# Changing a minibinder against bacterial single-stranded DNA-binding protein

The target was bacterial single-stranded DNA-binding protein.

Target sequence: MDREMININANLVKEAEFSEFEKDGESVQVANFALVKNYGKGKEYTNCSVYGEKVEIVKEFEKGDLIHVFGYFKENKKGDKIYKNFIVKSLNKIEKRQENEEE

Starting binder sequence: NNMSAASKAEEAELLRAMAPLRRMKRSIQQIQADLQDQVNAAGDGGDDIIAMAHAVSKVGNKVFLPLEELEERLKEVRQ

Predicted starting complex, target first:
């Protein structure tokens, strides 16, 4: 029953969509966003969900930002389709430092 | 701040343990960003670079997982 925790570094496709829902009488904030990562000829997209107080971090992200997410995939079946959502446990914007041709 | 002295001591120990992991995380993230740039530049020929990026990601998990556990403990101590 252990979930494999993995990390993904990828670029934010567009500004996140924010919502909230009630659970046990408490409002829970949600941020949903997509990341894109190049693989030579193609692209890989990851749909991410962030819950709770860490949603505030996502509000600072802009389209194209390089984002690190650490978490796990949750698979859902809907009819004949399987889709994956990445449940984010921690995340941060990576501020890339310019490195010259030194080691 | 209304934390007890015992809780403040535990917080300090957690922050001390987390510091090297946070430095490693930043370094790994920079390496991952550099490898992604190399993948982008290689176009169709980047299979070896992609494999290297996967290997770095697996090494990264050995840092990110314990760091996340410590961050959760830190949150508990601060409550």
């Amino acid at each position: 029953m252990d979930r494999e925790m993995i990390n993904i570094n990828a670029n934010l496709v567009k500004e996140a969509e924010f919502s909230e829902f009630e659970k046990d009488g408490e409002s829970v904030q949600v941020a949903n966003f997509a990341l894109v990562k190049n693989y030579g000829k193609g692209k890989e997209y990851t749909n991410c969900s962030v819950y709770g107080e860490k949603v505030e971090i996502v509000k600072e992200f802009e389209k194209g930002d390089l984002i690190h997410v650490f978490g796990y995939f949750k698979e859902n079946k809907k009819g004949d389709k399987i889709y994956k959502n990445f449940i984010v446990k921690s995340l941060n914007k990576i501020e890339k430092r310019q490195e010259n041709e030194e080691e | 701040n209304n934390m007890s002295a015992a809780s403040k001591a535990e917080e300090a120990e957690l922050l001390r343990a987390m510091a090297p992991l946070r430095r490693m995380k930043r370094s790994i993230q920079q390496i991952q960003a550099d490898l992604q740039d190399q993948v982008n530049a290689a176009g169709d020929g980047g299979d070896d670079i992609i494999a290297m990026a996967h290997a770095v990601s697996k090494v990264g998990n050995k840092v990110f997982l314990p760091l996340e556990e410590l961050e959760e403990r830190l949150k508990e101590v601060r409550q």

All structures and binding outcomes here are computed predictions, with no measurements behind them.

## Candidate 1: L65F

Leu65, on the binder's second helix, rested against target Met5 and Phe70. L65F seemed to leave predicted affinity intact, and the starting design was retained. Phenylalanine reached the same partners, suggesting that leucine already served this hydrophobic patch about as well as a ring could.

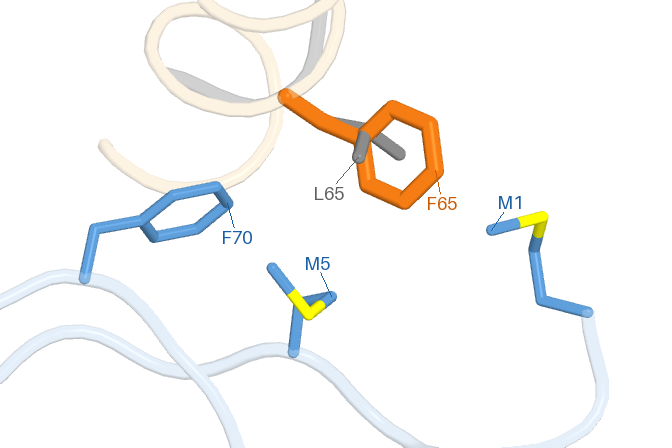
L65F beside target Met5 and Phe70, with the old side chain gray, the new one orange and target residues blue. The close-ups each come from a single predicted structure, whose polar contacts are dashed; only those that persist from model to model count as bonds in the text.

## Candidate 2: N61A/F64P

On the binder's second helix, Asn61 hydrogen-bonded to the side chain and backbone of target Asn7, while Phe64 lay against target Asn7, His68 and Phe70. Checked in silico, N61A/F64P looked like a large downgrade and was dropped. No bound arrangement could be modelled reliably. Alanine lacks a hydrogen-bonding side chain and proline tends to break helices, so either change could have been responsible.

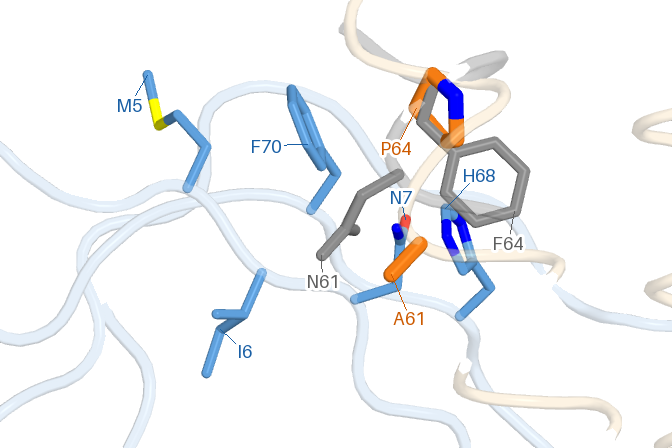
N61A/F64P with target Asn7, His68 and Phe70.

## Candidate 3: H54D

His54, on the binder's second helix, only grazed target Tyr39. Under H54D, predicted affinity rose sharply, making this the best design so far. Aspartate touched Tyr39 just as lightly, and binder Gln32, Leu65 and Glu68 lost packing against target Asn9, Met5 and Phe70, respectively. A negative charge may suit this lysine-rich site, but the contacts did not explain the gain.

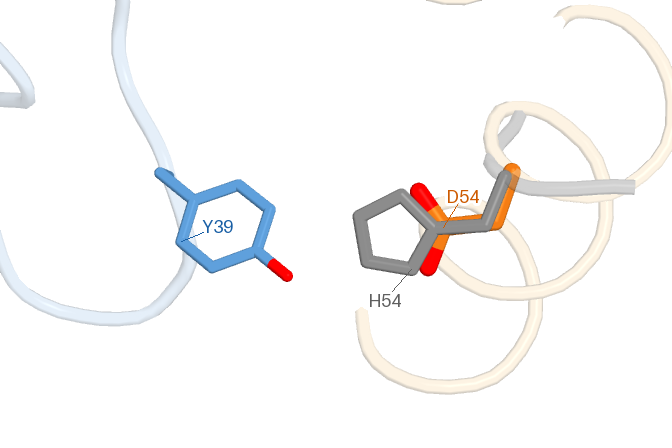
H54D with target Tyr39.

## Candidate 4: L65T

Binder Leu65 now leaned on target Phe70 alone. L65T seemed to diminish predicted affinity greatly and was discarded. Threonine scarcely reached the ring, and binder Glu68 lost a salt bridge to target Lys54. A shorter, more polar side chain probably covered the aromatic surface poorly, and threonine's branching near the backbone is also unfavorable in helices.

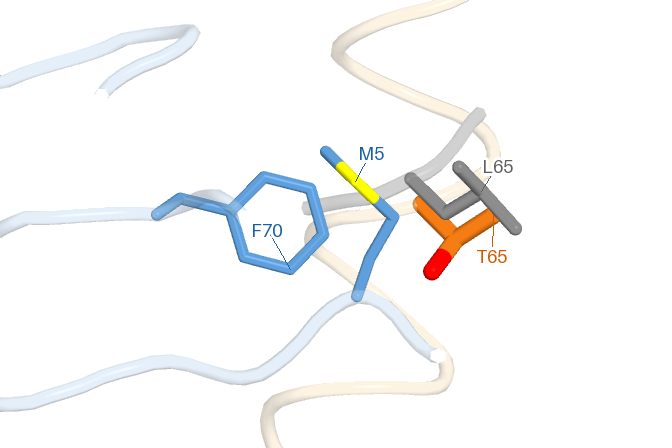
L65T with target Met5 and Phe70.

## Candidate 5: K25S/E69L

Lys25, on the binder's first helix, brushed target His68, Ser90 and Asn92; Glu69, on its second, had no lasting target contact. In silico, K25S/E69L looked like an upgrade and became the best design so far.

Neither new residue held a steady contact. Elsewhere, binder Asp44 settled against target Lys41 and binder Glu68 against target Phe70 and Lys89, while binder Gln29 lost its hydrogen bond to target His68. The benefit may have come from a shift in how the helices sat, and cannot be assigned to either change alone.

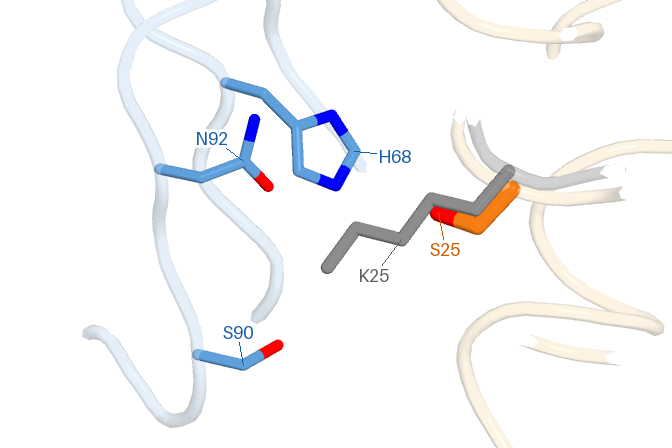
K25S with target His68, Ser90 and Asn92.

## Candidate 6: N40Q/S57D

The binder's first-helix Asn40 hydrogen-bonded to target Asn38, and its second-helix Ser57 bonded to target Asn7 through backbone and side chain. Under N40Q/S57D, computed affinity held steady, and the pair was not kept. Binder Gln40 touched target Asn38 without a hydrogen bond, binder Asp57 retained only its backbone bond, and binder Gln36 released the backbone of target Asn38. The lost bonds may have contributed little, or been offset.

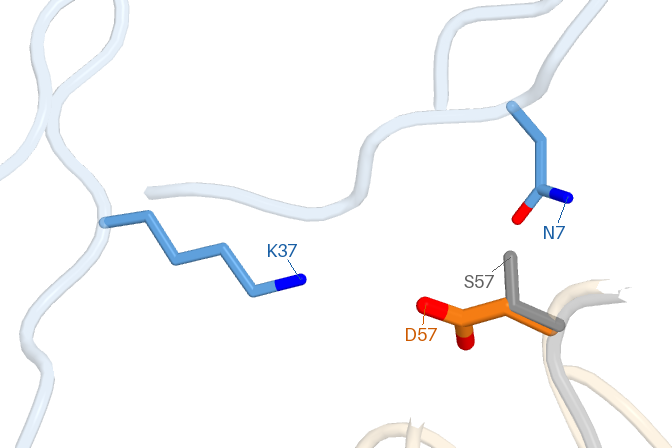
S57D with target Asn7 and Lys37.

## Candidate 7: F64W/E68R

Binder Phe64 covered target Asn7, His68 and Phe70. A helical turn away, binder Glu68 formed a salt bridge with target Lys54 and touched target Phe70 and Lys89. F64W/E68R seemed to cut predicted affinity severely and was rejected.

Tryptophan missed Phe70, whereas arginine kept only that partner. Binder Ser57 lost its side-chain bond to target Asn7, although binder Gln29 regained its bond to target His68. The larger ring may have fitted badly, or the target's lysines may have repelled arginine.

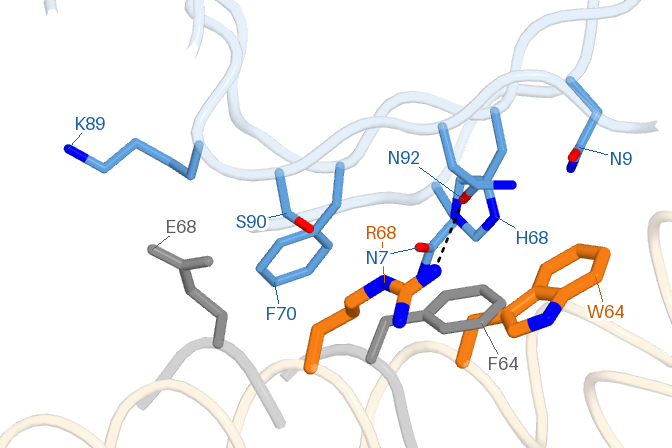
F64W/E68R with target Asn7, His68, Phe70 and Lys89.

## Candidate 8: E68F

Binder Glu68 still paired with target Lys54 and lay against target Phe70 and Lys89. Checked computationally, E68F looked like an upgrade and became the best design so far. Phenylalanine gave up the salt bridge, kept the packing and also reached target Met5. Covering methionine, an aromatic ring and lysine's hydrocarbon stem was probably worth more than the charge pair, since surface salt bridges compete with water.

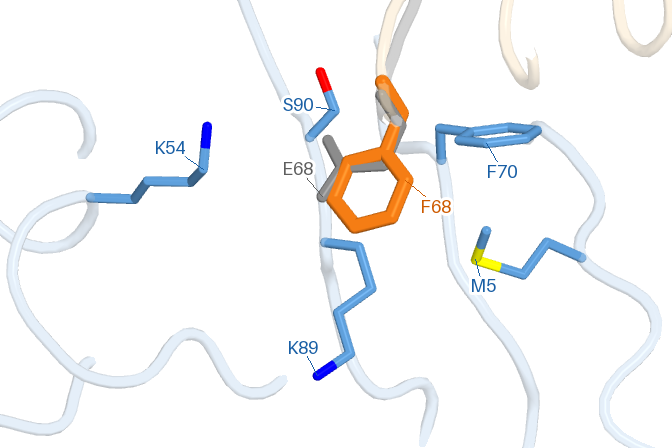
E68F with target Met5, Lys54, Phe70 and Lys89.

## Candidate 9: A33L/D54P

Ala33, on the binder's first helix, sat against target Lys96, and binder Asp54 skimmed target Tyr39. Under A33L/D54P, predicted affinity went down, so neither change was kept. Leucine met target Leu66 and Ile94 instead, and proline had no stable partner. Binder Asn61 gained contact with target Phe70, while binder Asn40 lost its bond to target Asn38. Proline may have strained the helix or removed a useful charge, though leucine's effect was not separated.

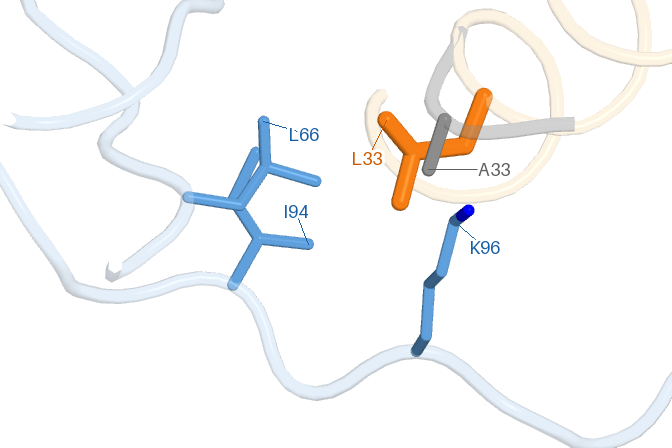
A33L with target Leu66, Ile94 and Lys96.

## Candidate 10: Q32M/L65P

Gln32, on the binder's first helix, hydrogen-bonded to target Asn7 and Asn9, and binder Leu65 contacted target Phe70. Q32M/L65P seemed to weaken predicted binding greatly and was dropped. Methionine merely rested on Asn9, while proline still met Phe70. Binder Ser57 lost its side-chain bond to target Asn7, and binder Phe68 left target Met5. Lost hydrogen bonds and a distorted helix were both plausible causes.

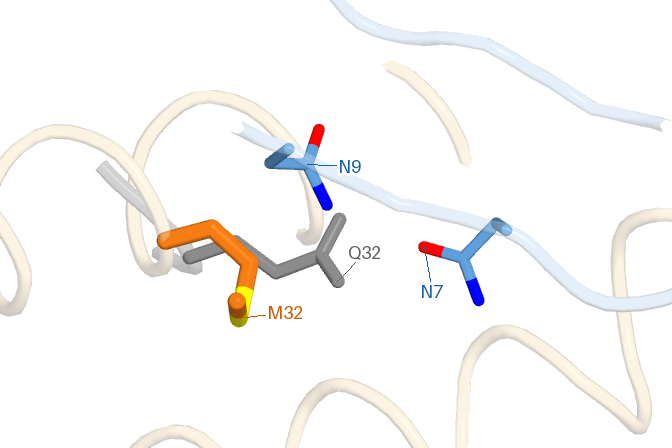
Q32M with target Asn7 and Asn9.

## Candidate 11: F68Y

Binder Phe68 nestled against target Met5, Phe70 and Lys89. In silico, F68Y looked like a wash, so phenylalanine stayed. Tyrosine kept the same partners, and binder Asp34 gained a salt bridge to target Arg97. The ring probably did the useful work, with little added by the hydroxyl.

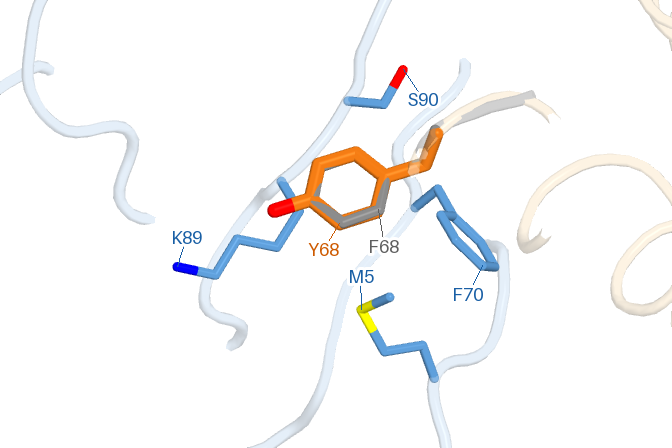
F68Y with target Met5, Phe70 and Lys89.

## Candidate 12: Q29G

Gln29, on the binder's first helix, lay against target His68 and Ile94 and hydrogen-bonded to target Asn92. Under Q29G, modelled affinity fell steeply, and glutamine was retained. Glycine made only glancing contact with Ile94, though binder Gln32 gained packing against target Asn9. Removing the side chain likely cost both surface coverage and polar pairing, and may have loosened the helix.

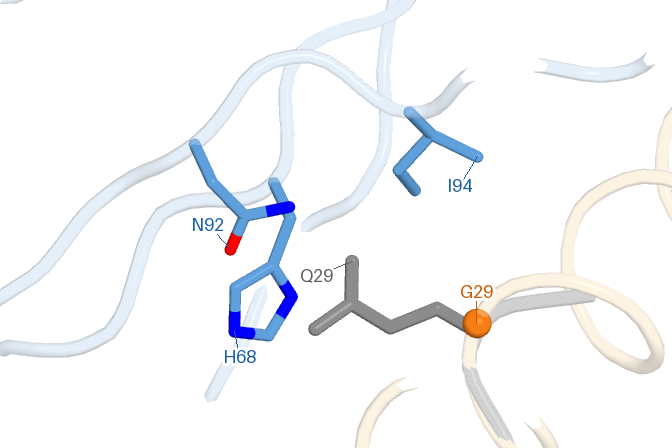
Q29G with target His68, Asn92 and Ile94.

## Candidate 13: L65S/E71W

On the binder's second helix, Leu65 touched target Phe70, and Glu71 just reached target Lys54 and Ser90. L65S/E71W seemed to diminish predicted affinity and was set aside. Serine still contacted Phe70, while tryptophan found no consistent partner. Poorer hydrophobic coverage at binder position 65 would fit the threonine result, but E71W could also have contributed.

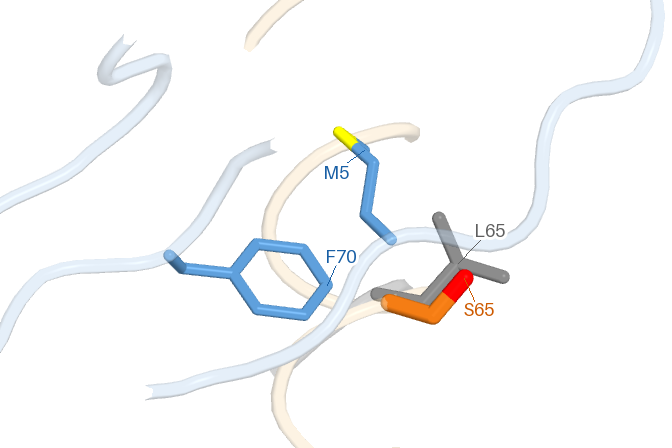
L65S with target Met5 and Phe70.

## Candidate 14: N61G

Binder Asn61 rested on target Ile6 and hydrogen-bonded to the backbone and side chain of target Asn7. Checked in silico, N61G looked like a major downgrade and was discarded. Glycine hardly reached Asn7. Binder Gln29 left target His68, and binder Gln30 lost its bonds to the backbone of target Glu95 and Arg97. New contacts from binder Ser57 and Phe64 to target Asn9 and Ser90, respectively, apparently did not compensate. The asparagine may have helped position both helices.

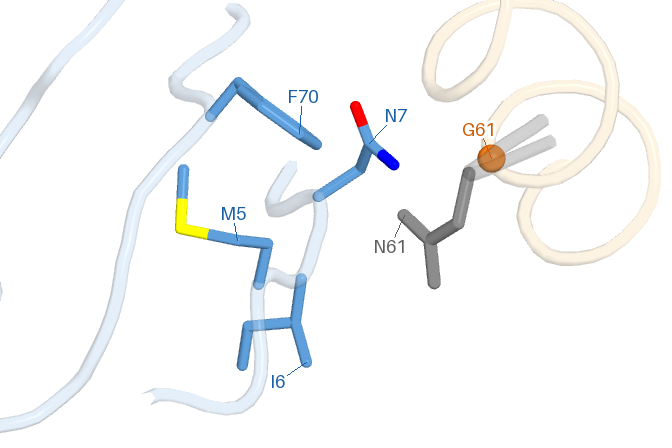
N61G with target Ile6 and Asn7.

## Candidate 15: N40H

Binder Asn40 both touched and hydrogen-bonded to target Asn38. Under N40H, predicted affinity held steady, and the change was not adopted. Histidine stayed against that residue and bonded to its backbone, while binder Gln36 lost its own bond there. The exchange was probably about even.

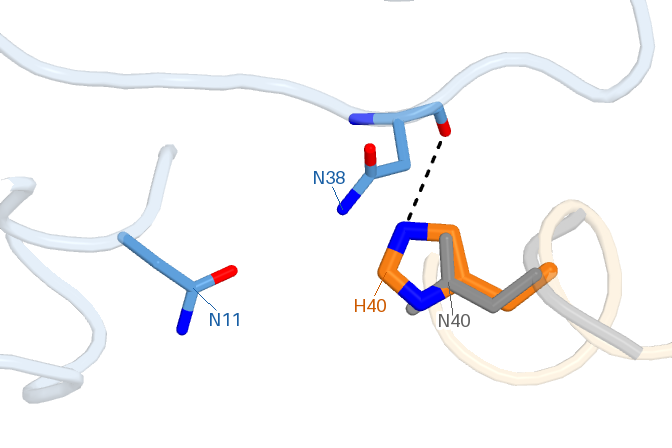
N40H with target Asn11 and Asn38.

## Candidate 16: D44N/N61V

Asp44, in a binder loop, lightly brushed target Lys41, while binder Asn61 engaged target Ile6 and Asn7. D44N/N61V seemed to lower computed affinity and was rejected. The new loop asparagine settled against Lys41; valine met target Ile6 and Phe70 but made no bonds to Asn7. Binder Ser57 lost its backbone bond to target Asn7, and binder Phe68 left target Met5. Hydrophobic contact probably could not replace the amide's bonds, although the loop change may also have mattered.

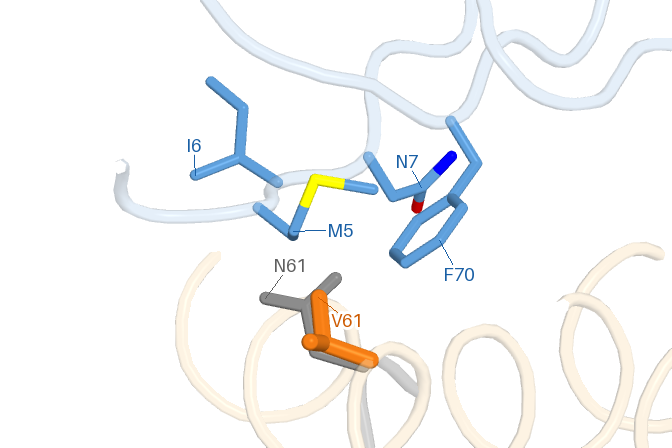
N61V with target Ile6, Asn7 and Phe70.

## Candidate 17: S57Y/N61W

Binder Ser57 and Asn61 both hydrogen-bonded to target Asn7, with the latter also touching target Ile6. In silico, S57Y/N61W looked like a downgrade and was not kept. Tyrosine lay against Asn7 and bonded to its backbone; tryptophan bonded to the backbone of target Met5 and touched target Phe70.

Binder Arg26 and Glu71 gained contacts, but binder Gln30, Gln36 and Asn40 lost hydrogen bonds. Together, the bulky rings may have shifted the binder enough to disturb its first helix.

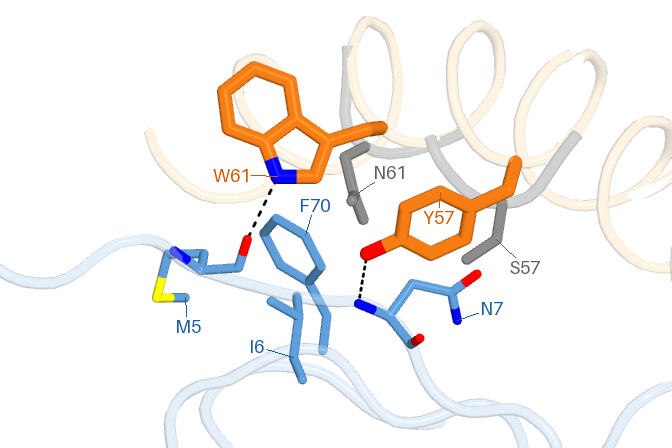
S57Y/N61W with target Met5, Asn7 and Phe70.

## The final design and what the predictions favor

The overall best was candidate 8, carrying K25S/H54D/E68F/E69L, which was predicted to be far better than the starting design.

Final binder sequence: NNMSAASKAEEAELLRAMAPLRRMSRSIQQIQADLQDQVNAAGDGGDDIIAMADAVSKVGNKVFLPLFLLEERLKEVRQ

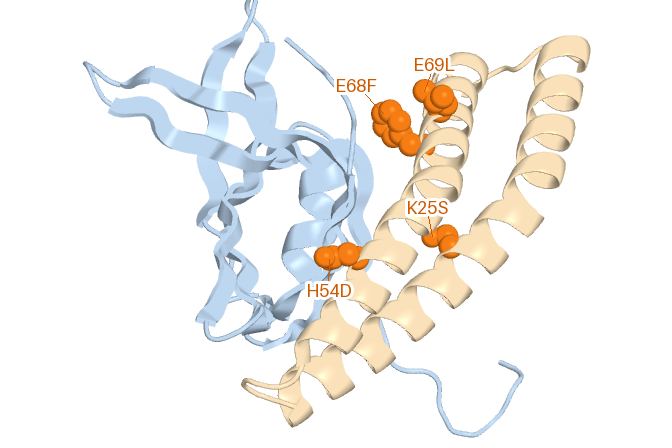
The whole final complex, with the target pale blue, the binder pale orange and the K25S/H54D/E68F/E69L side chains as orange spheres.

The predictions favor a binder that meets the target's strands with polar groups beside a hydrophobic patch. On the polar side, they favor amides: binder Asn61 against target Asn7, and binder Gln29 against target His68, Asn92 and Ile94. Binder Gln32 and Ser57 also bonded to target Asn7, though neither was changed alone.

Around target Met5 and Phe70, they favor leucine or phenylalanine at binder position 65 and phenylalanine or tyrosine at 68. Binder Phe64 completed this patch but was varied only alongside other changes. They also favor aspartate at binder position 54 and the K25S/E69L pair, for reasons the direct contacts left unclear. Binder position 40 tolerated other polar side chains. Salt bridges from binder Asp34 and Asp37 to target Lys96, and from binder Lys75 to target Glu53, went untested.

The predictions argue against glycine at binder positions 29 and 61 and threonine at 65. On the weaker evidence of paired changes, they also disfavor proline within the helices, hydrophobic replacements for Gln32 or Asn61, serine at 65, and tryptophan at 64 combined with arginine at 68.